The target is a glutathione transferase from Panheteroptera, a group of true bugs; the sequence may cover just one domain. The binder, an antibody Fv, meets a site of helices and loops that mixes acidic, polar and hydrophobic residues.

Target sequence: MVVKVTYFAMTGLGEPIRLMLAVTKTEFEDIRLNKEQWRKLKPTLKSPHLPMLEMDGRTLFQSLSISRYLARKHGLSGSNEEEDLDIDMTADTLEDMRRNVIVHYYQPDSEERNKGLKKSIEETIPFYLKLFEKQLEENNGYLAAGKLTWADIWFLSHSDYLSSLMGQDLLVNFPKLKKHQEALRGLPGIKEYLAKRPPHPQDHRVFFN

Starting binder: VH: EVQLQESGPSLVKPSQTLSLTCSVTGDSITNGFWSWIRKFPGNKLEYMGYIRYDGRTYYHPSLKSRISITRDTSKNQYYLQLNSVTTEDTATYYCASLGQGVWGAGTTVTVSS VL: DIVLTQSPATLSVTPGDSVSLSCRASQSIIHILHWYQQKSHESPRLLIKYAESLESGIPSRFSGSGSGTDFTLSINSVETEDFGMYFCQQDLKYPFTFGGGTKLEIK

A model of the two together, with the target as the first chain:
Amino acid sequence: MVVKVTYFAMTGLGEPIRLMLAVTKTEFEDIRLNKEQWRKLKPTLKSPHLPMLEMDGRTLFQSLSISRYLARKHGLSGSNEEEDLDIDMTADTLEDMRRNVIVHYYQPDSEERNKGLKKSIEETIPFYLKLFEKQLEENNGYLAAGKLTWADIWFLSHSDYLSSLMGQDLLVNFPKLKKHQEALRGLPGIKEYLAKRPPHPQDHRVFFN
Amino acid sequence: EVQLQESGPSLVKPSQTLSLTCSVTGDSITNGFWSWIRKFPGNKLEYMGYIRYDGRTYYHPSLKSRISITRDTSKNQYYLQLNSVTTEDTATYYCASLGQGVWGAGTTVTVSS
Amino acid sequence: DIVLTQSPATLSVTPGDSVSLSCRASQSIIHILHWYQQKSHESPRLLIKYAESLESGIPSRFSGSGSGTDFTLSINSVETEDFGMYFCQQDLKYPFTFGGGTKLEIK
């Protein structure tokens, strides 16, 4: 009966689910685990995957699939095939950005890691953010379909996560994306969720070492 | 600053085609979604459809057989055509960018013999 | 189609009164509801997005609330420039739809 989200005590791939529940004003229990709590919980689960959503008597996983499901349930998906295509292309492109950055971040300390992080800040992230700035122009301040969809929530989550990994505001030189971020943070439901969200960890690798 | 201005005839005979122009300044119609909306006598508003930055369109299902929205990017204009009009199509017609919250002043079209 | 029903149809008030305008949706639209003002011979003016978010340049006497199916636009201490028509609008699902309007007029 109670909606529950379980993930590590960070944003990561749990945050899109939390934000989707927040924007739809769905009450939920926000379960945030440290490494030890996950180690104890994992063997008790039939499907030991995080993030995990318990909703309507089911246990769901895969952050992207959950986000799409919640969007369809609440009308934050495309209104036709063309809009769904635009949204899915945006979400997949956001995933490309995330994967191309985290592949470097979640390495042990080394010169090679530092080089990858520098490339992420200077080349990889700006390349994708320029594409998304253009999409905002084309879509009246949204990422797809000319209206609020789960693509915007997915971006809000990913940009916040990557900024915390890189230790700096990645949107500072992208005024339209910054305005978009501020608008989404002010939405009913999201505003209240963010006001009580715990701070980001300084080193996200603590959950996986 | 984005501004929209409607133009076209104020009187159209039944069974003819209503043709309106929206002239856009302050932004390119190759950015955003560009809408047509009408207000009937009695203040009811109807969303008619849009043309988007790449030329794709959406039409209200009740109008789908009669409506066409087109554009000329070199003039920064987009157009409404509504075929086979009746007196029930008498309304004030607006062009708008709803995402930006900007509307034209509207143009009143009367369909009468 | 999502039907937006506004009430009352007309609201007659004296400047200085505080008023509330209702918009009810035929199905849940979460908070994807916007409020417009239209004065005689003017284009519609966006007041509030997403039920509660006041647009830049709109006086703070305007506020919005609600989610799901029931929404309210409130005007605290009506001023003479506030008289006119008020519409709610949803853009969650096509076709986008508008309420029938509430006319705010001087008593």

All structures and binding effects here are model predictions, not experimental findings. H: and L: mark the binder's heavy and light chains, each numbered sequentially rather than by an antibody scheme; unprefixed residues are the target's. Each variant is built on and compared with the incumbent, the best design so far.

## Variant 1

Problem: H:F33, in CDR-H1, packs against N139, A145 and G146 and makes a backbone hydrogen bond with N140. H:G99, in CDR-H3, grazes N140. How would affinity compare after H:F33S+H:G99H?

Solution: Predicted affinity is far lower, and no reliable pose emerges. Serine may leave the ring's space empty, or histidine may crowd a position built for glycine.

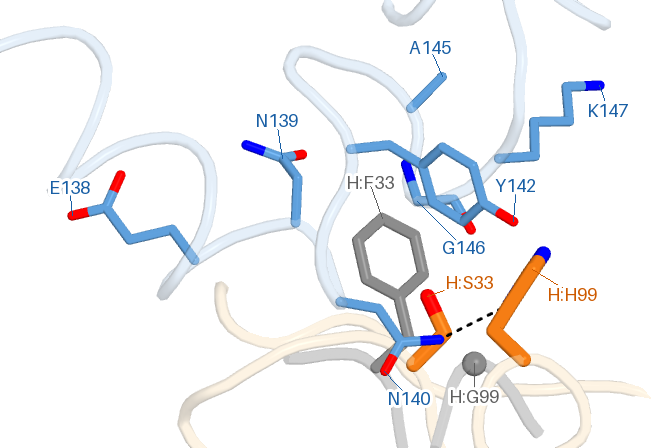
H:F33S+H:G99H near N139, N140, A145 and G146, with old side chains gray, new ones orange and target residues blue. In every panel, a dashed line is a polar contact in that particular model; a bond that most other predictions lack is treated as absent in the text.

## Variant 2

Problem: L:E52, in CDR-L2, rests against P188. Would the L:E52F variant lose grip?

Solution: Yes, its predicted grip loosens greatly. The model cannot place it with confidence. An acid may suit the nearby K25 and K191 better than a bulky ring does.

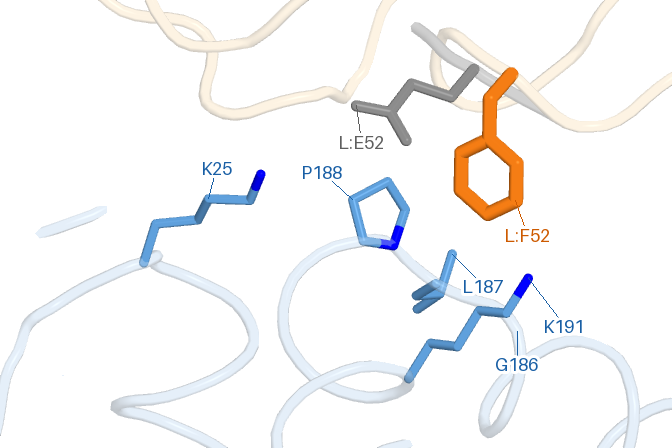
L:E52F near K25, P188 and K191.

## Variant 3

Problem: L:H31, in CDR-L1, contacts V23 and P188, while L:F96, in CDR-L3, has no lasting contact. Is binding diminished by L:H31F+L:F96Y?

Solution: No, predicted binding is about unchanged, and the incumbent stays. L:F31 adds L148 and L187 to its contacts, and L:Y96 brushes K147. The wider hydrophobic contact either adds little or is offset by the tyrosine.

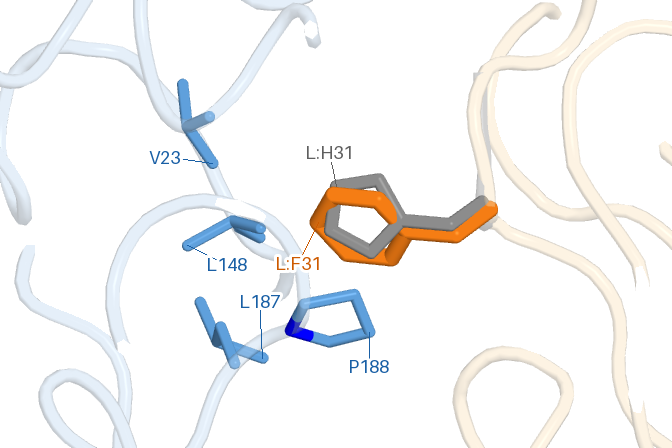
L:H31F beside V23, L148, L187 and P188.

## Variant 4

Problem: L:H31 lies against V23 and P188, and L:K93, in CDR-L3, skims S79. Does binding go down after L:H31F+L:K93S?

Solution: Yes, it is predicted to fall, and the pose becomes uncertain. Since L:F31 was tolerated in variant 3, suspicion falls on the serine, though the lysine's faint contact does not explain why.

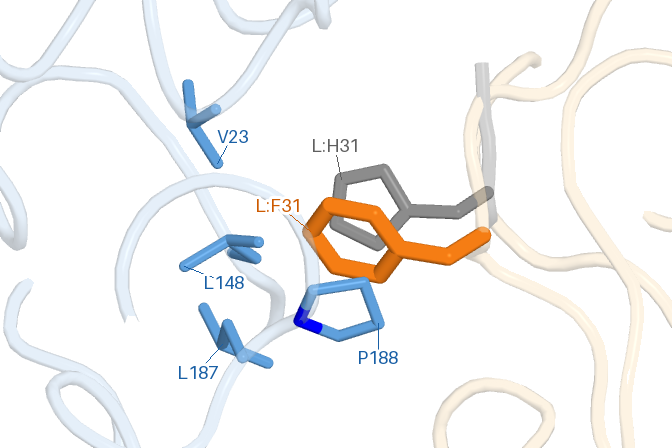
L:H31F with V23, L148, L187 and P188.

## Variant 5

Problem: L:E52 touches only P188. Would L:E52I hurt binding?

Solution: Yes, it is predicted to hurt. Isoleucine still meets P188, so that contact is not enough. As with phenylalanine, losing a negative charge near target lysines may be the cost, although the glutamate shows no salt bridge.

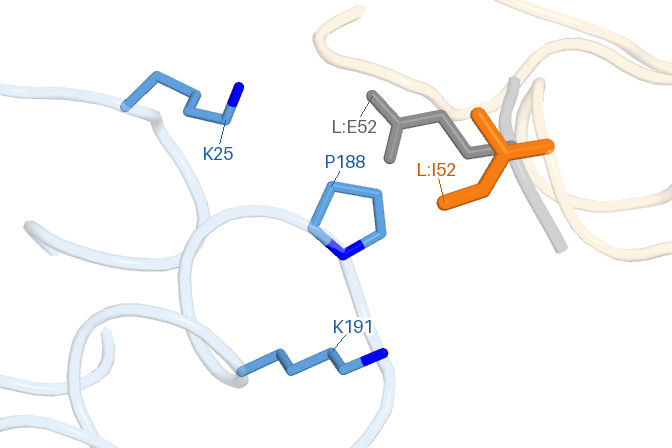
L:E52I near K25, P188 and K191.

## Variant 6

Problem: In CDR-L3, L:L92 sits against G75, while L:Y94 packs against S79 and E83 and hydrogen-bonds to E83. Would binding remain the same with L:L92K+L:Y94K?

Solution: No, it is predicted to drop sharply, with no dependable pose. Two new positive charges near K147 may be hard to accommodate, but neither can be blamed individually.

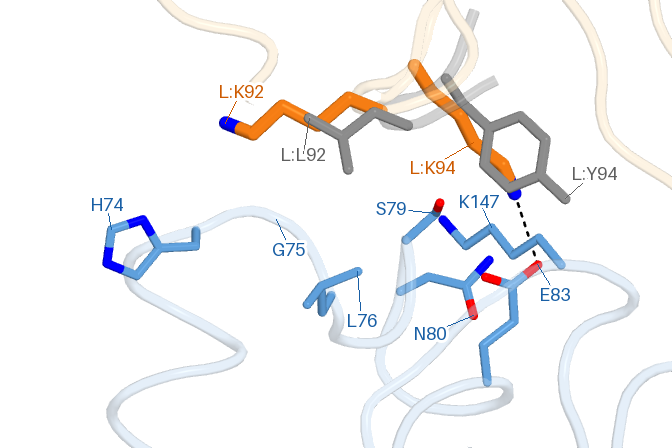
L:L92K+L:Y94K near G75, S79, E83 and K147.

## Variant 7

Problem: L:H31 contacts V23 and P188, and L:L92 contacts G75. How would affinity compare after L:H31F+L:L92I?

Solution: Predicted affinity is higher, and this becomes the incumbent. L:F31 spans V23, L148, L187 and P188, a nonpolar patch that plausibly prefers phenylalanine to histidine. L:I92 keeps the G75 contact. The same ring contacts brought no gain in variant 3, so the credit belongs to the pair.

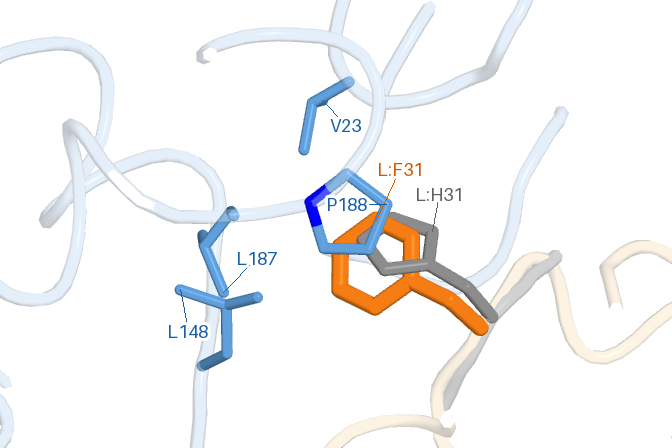
L:H31F against V23, L148, L187 and P188.

## Variant 8

Problem: H:Q100, in CDR-H3, grazes N140, and L:K93 now has no consistent contact. Would the H:Q100R+L:K93R variant lose grip?

Solution: Yes, its modelled grip loosens. H:R100 only brushes N140, and L:R93 only brushes G75. Neither arginine finds an acidic partner, but these marginal contacts leave the loss unexplained.

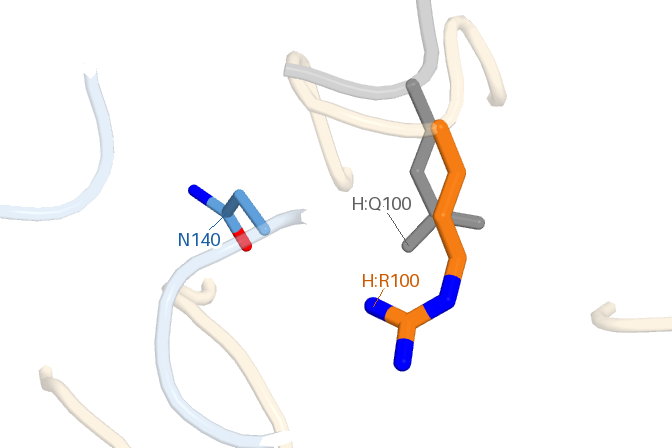
H:Q100R near N140.

## Variant 9

Problem: H:N31, in CDR-H1, leans on E137. Is binding diminished by H:N31H?

Solution: Yes, predicted binding is diminished. Histidine keeps the contact and adds a hydrogen bond to E137, so the contacts do not account for the loss. An exposed hydrogen bond may gain little over bonding to water.

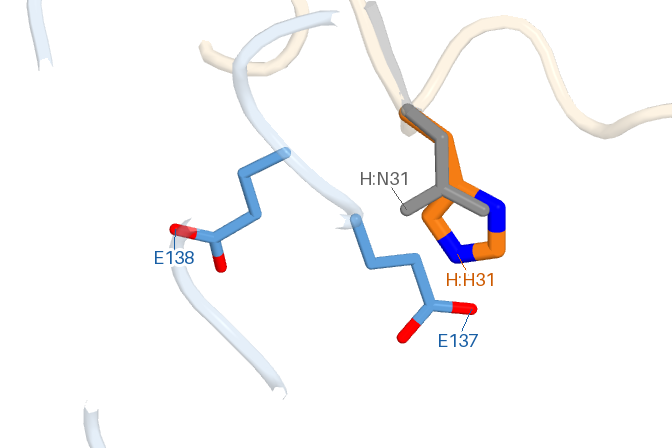
H:N31H beside E137 and E138.

## Variant 10

Problem: L:Y94 lies against S79 and E83, with a hydrogen bond to E83. Does binding go down after L:Y94L?

Solution: No, it is predicted to rise greatly, giving a new incumbent. Leucine gives up E83, keeps its packing against S79 and gains a backbone hydrogen bond there. L:I92 also forms a backbone hydrogen bond with K147, and L:F96 now packs against that lysine. The smaller side chain probably lets the whole loop settle closer.

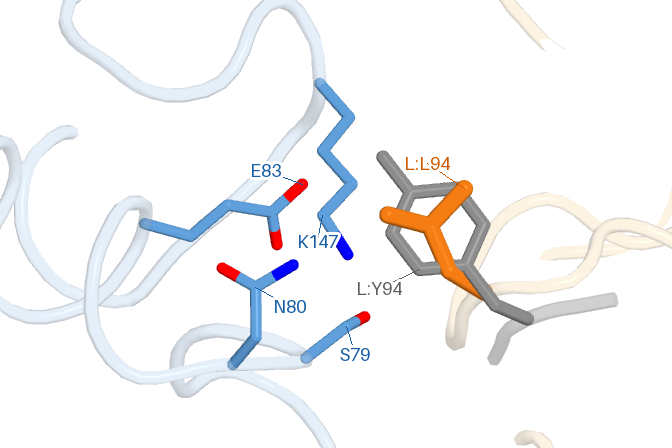
L:Y94L near S79, E83 and K147.

## Variant 11

Problem: H:F33 covers N139, A145 and G146, with a backbone hydrogen bond to N140. L:L94 packs against S79 and has a backbone hydrogen bond there. Would H:F33Y+L:L94R hurt binding?

Solution: Yes, it is predicted to hurt. Both positions keep their contacts, and L:R94 adds a salt bridge with E83 and a hydrogen bond to the A145 backbone. H:G32 also gains a backbone hydrogen bond with E137. These additions may not repay the cost of stripping water from the arginine, though the tyrosine could contribute too.

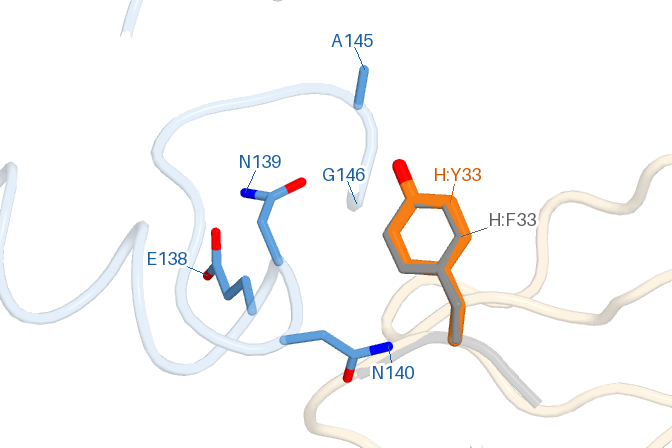
H:F33Y near N139, N140, A145 and G146.

## Variant 12

Problem: L:L94 holds S79 through packing and a backbone hydrogen bond. With L:L94K alone, would binding remain the same?

Solution: No, it is predicted to decrease. Lysine still touches S79 and forms a salt bridge with E83, which also gains a hydrogen bond from H:Y50. However, the backbone bond to S79 disappears, as does L:F96's packing against K147. Reaching for E83 seems to unseat the loop.

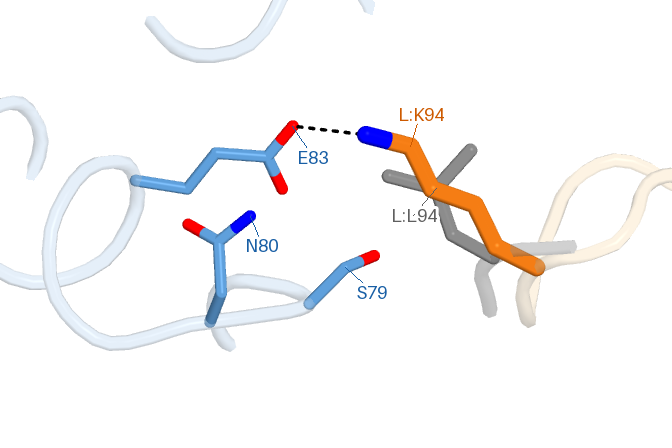
L:L94K near S79, N80 and E83.

## Variant 13

Problem: L:L94 again starts against S79, with its backbone hydrogen bond in place. How would affinity compare after L:L94R alone?

Solution: Predicted affinity is far lower. Like lysine, arginine touches S79 and pairs with E83 but loses the backbone bond. That bond survived in variant 11, which may explain the milder loss there and suggests that a long, charged side chain carries a cost of its own.

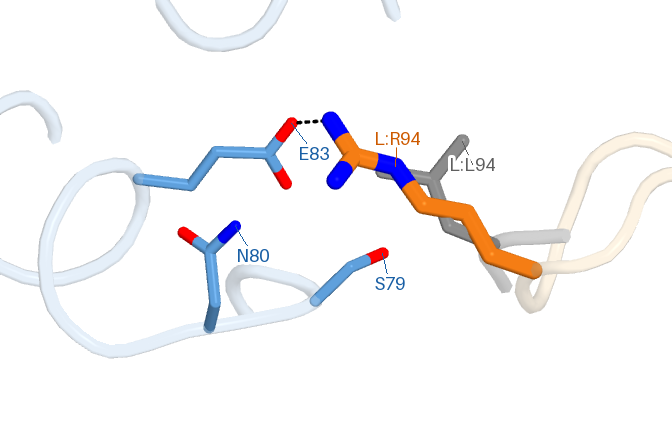
L:L94R near S79, N80 and E83.

## Variant 14

Problem: H:F33 contacts N139, N140, A145 and G146, and H:Y53, in CDR-H2, packs against E138. Would the H:F33L+H:Y53F variant lose grip?

Solution: Yes, its predicted grip loosens. H:F53 stays on E138 and H:Y50 gains a hydrogen bond to E83, but H:L33 retains only G146. Leucine probably cannot cover this loop as a flat ring does, although the missing H:Y53 hydroxyl may also matter.

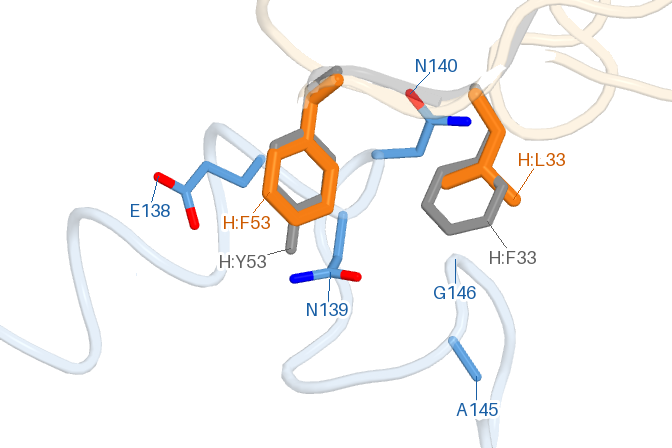
H:F33L+H:Y53F near E138, N139, N140, A145 and G146.

## Variant 15

Problem: L:E52 rests on P188, and L:F96 on K147. Is binding diminished by L:E52Y+L:F96H?

Solution: Yes, the model predicts weaker binding. L:Y52 still meets P188, but L:H96 loses steady contact with the target. Removing the acid and giving up the packing against K147 are both plausible causes.

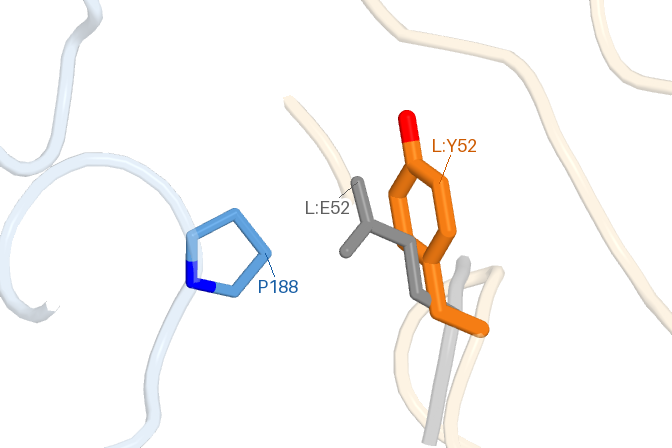
L:E52Y beside P188.

## Variant 16

Problem: L:I32, in CDR-L1, lightly touches L76 and L148. L:Y50, in CDR-L2, hydrogen-bonds to Y142 and packs against Y142, L148 and L187. Does binding go down after L:I32L+L:Y50H?

Solution: Yes, it is predicted to go down. L:L32 settles against L148, L:I30 gains H74, and H:Y50 bonds to E83. L:H50 keeps the Y142 hydrogen bond but packs only against L187. Reduced coverage by the smaller ring is a likely cause, though it is not tested alone.

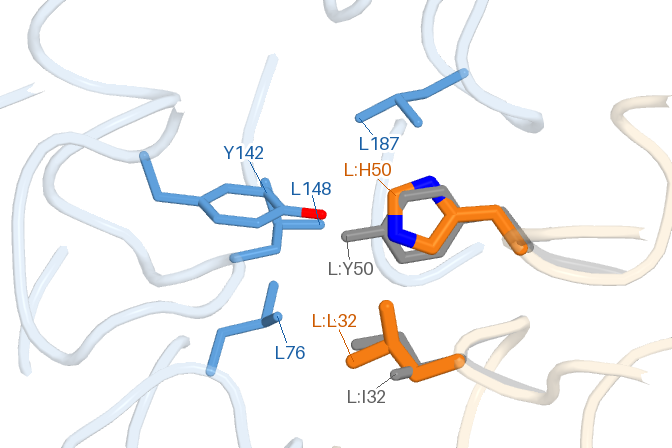
L:I32L+L:Y50H near L76, Y142, L148 and L187.

## Variant 17

Problem: H:F33 lies across N139, A145 and G146 and bonds to N140. L:I92 touches G75 and has a backbone hydrogen bond with K147. Would H:F33H+L:I92N hurt binding?

Solution: Yes, it is predicted to hurt badly, and no trustworthy pose remains. Both substitutions put polar groups where hydrophobic ones packed, so either or both could be responsible.

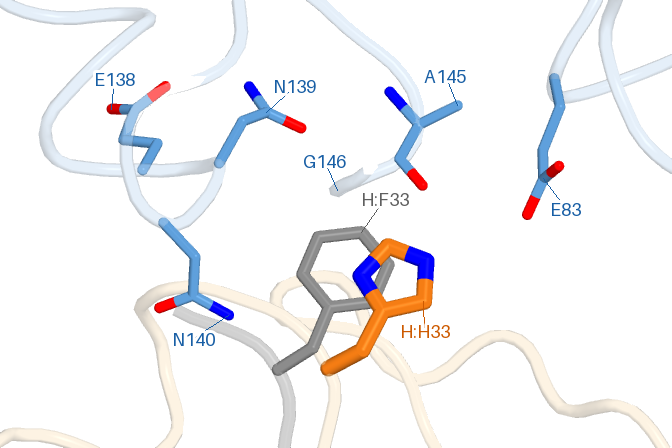
H:F33H near N139, N140, A145 and G146.

## What the target wants

The best design is variant 10, carrying L:H31F+L:L92I+L:Y94L. Its modelled interface is confident, and its predicted binding is far stronger than the starting binder's.

Final binder: VH: EVQLQESGPSLVKPSQTLSLTCSVTGDSITNGFWSWIRKFPGNKLEYMGYIRYDGRTYYHPSLKSRISITRDTSKNQYYLQLNSVTTEDTATYYCASLGQGVWGAGTTVTVSS VL: DIVLTQSPATLSVTPGDSVSLSCRASQSIIFILHWYQQKSHESPRLLIKYAESLESGIPSRFSGSGSGTDFTLSINSVETEDFGMYFCQQDIKLPFTFGGGTKLEIK

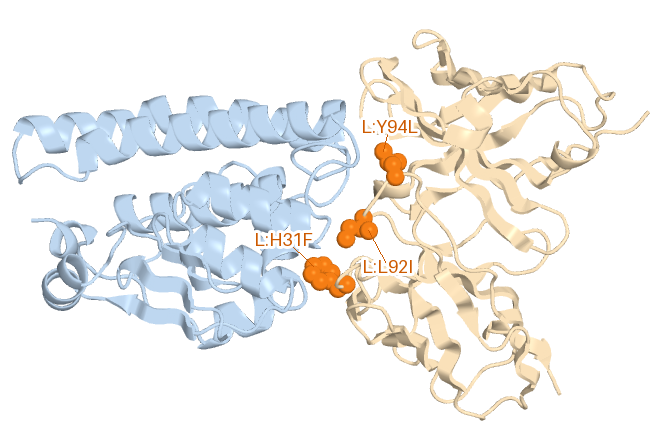
The final complex, with the target pale blue, the binder pale orange and side chains that differ from the start as orange spheres.

The predictions favor close hydrophobic packing supported by backbone hydrogen bonds. The clearest preference is for leucine at L:94, against S79, with L:I92 and L:F96 engaging K147. The aromatic rings of L:F31 and L:Y50 together cover V23, Y142, L148, L187 and P188. H:F33 covers N139, A145 and G146, and every variant replacing it fares worse, though always with a second substitution.

The predictions also favor keeping glutamate at L:52 and asparagine at H:31. The salt bridges from H:R52 to D86 and from H:R56 to E82 and D86 persist, as do the hydrogen bonds from H:G32 to E138 and L:K49 to Y142, but these positions are untested.

The models argue against lysine or arginine at L:94, hydrophobic replacements at L:52 and, less certainly, polar side chains at H:33 and L:92. On this target, an added salt bridge or side-chain hydrogen bond is no assurance of better predicted binding.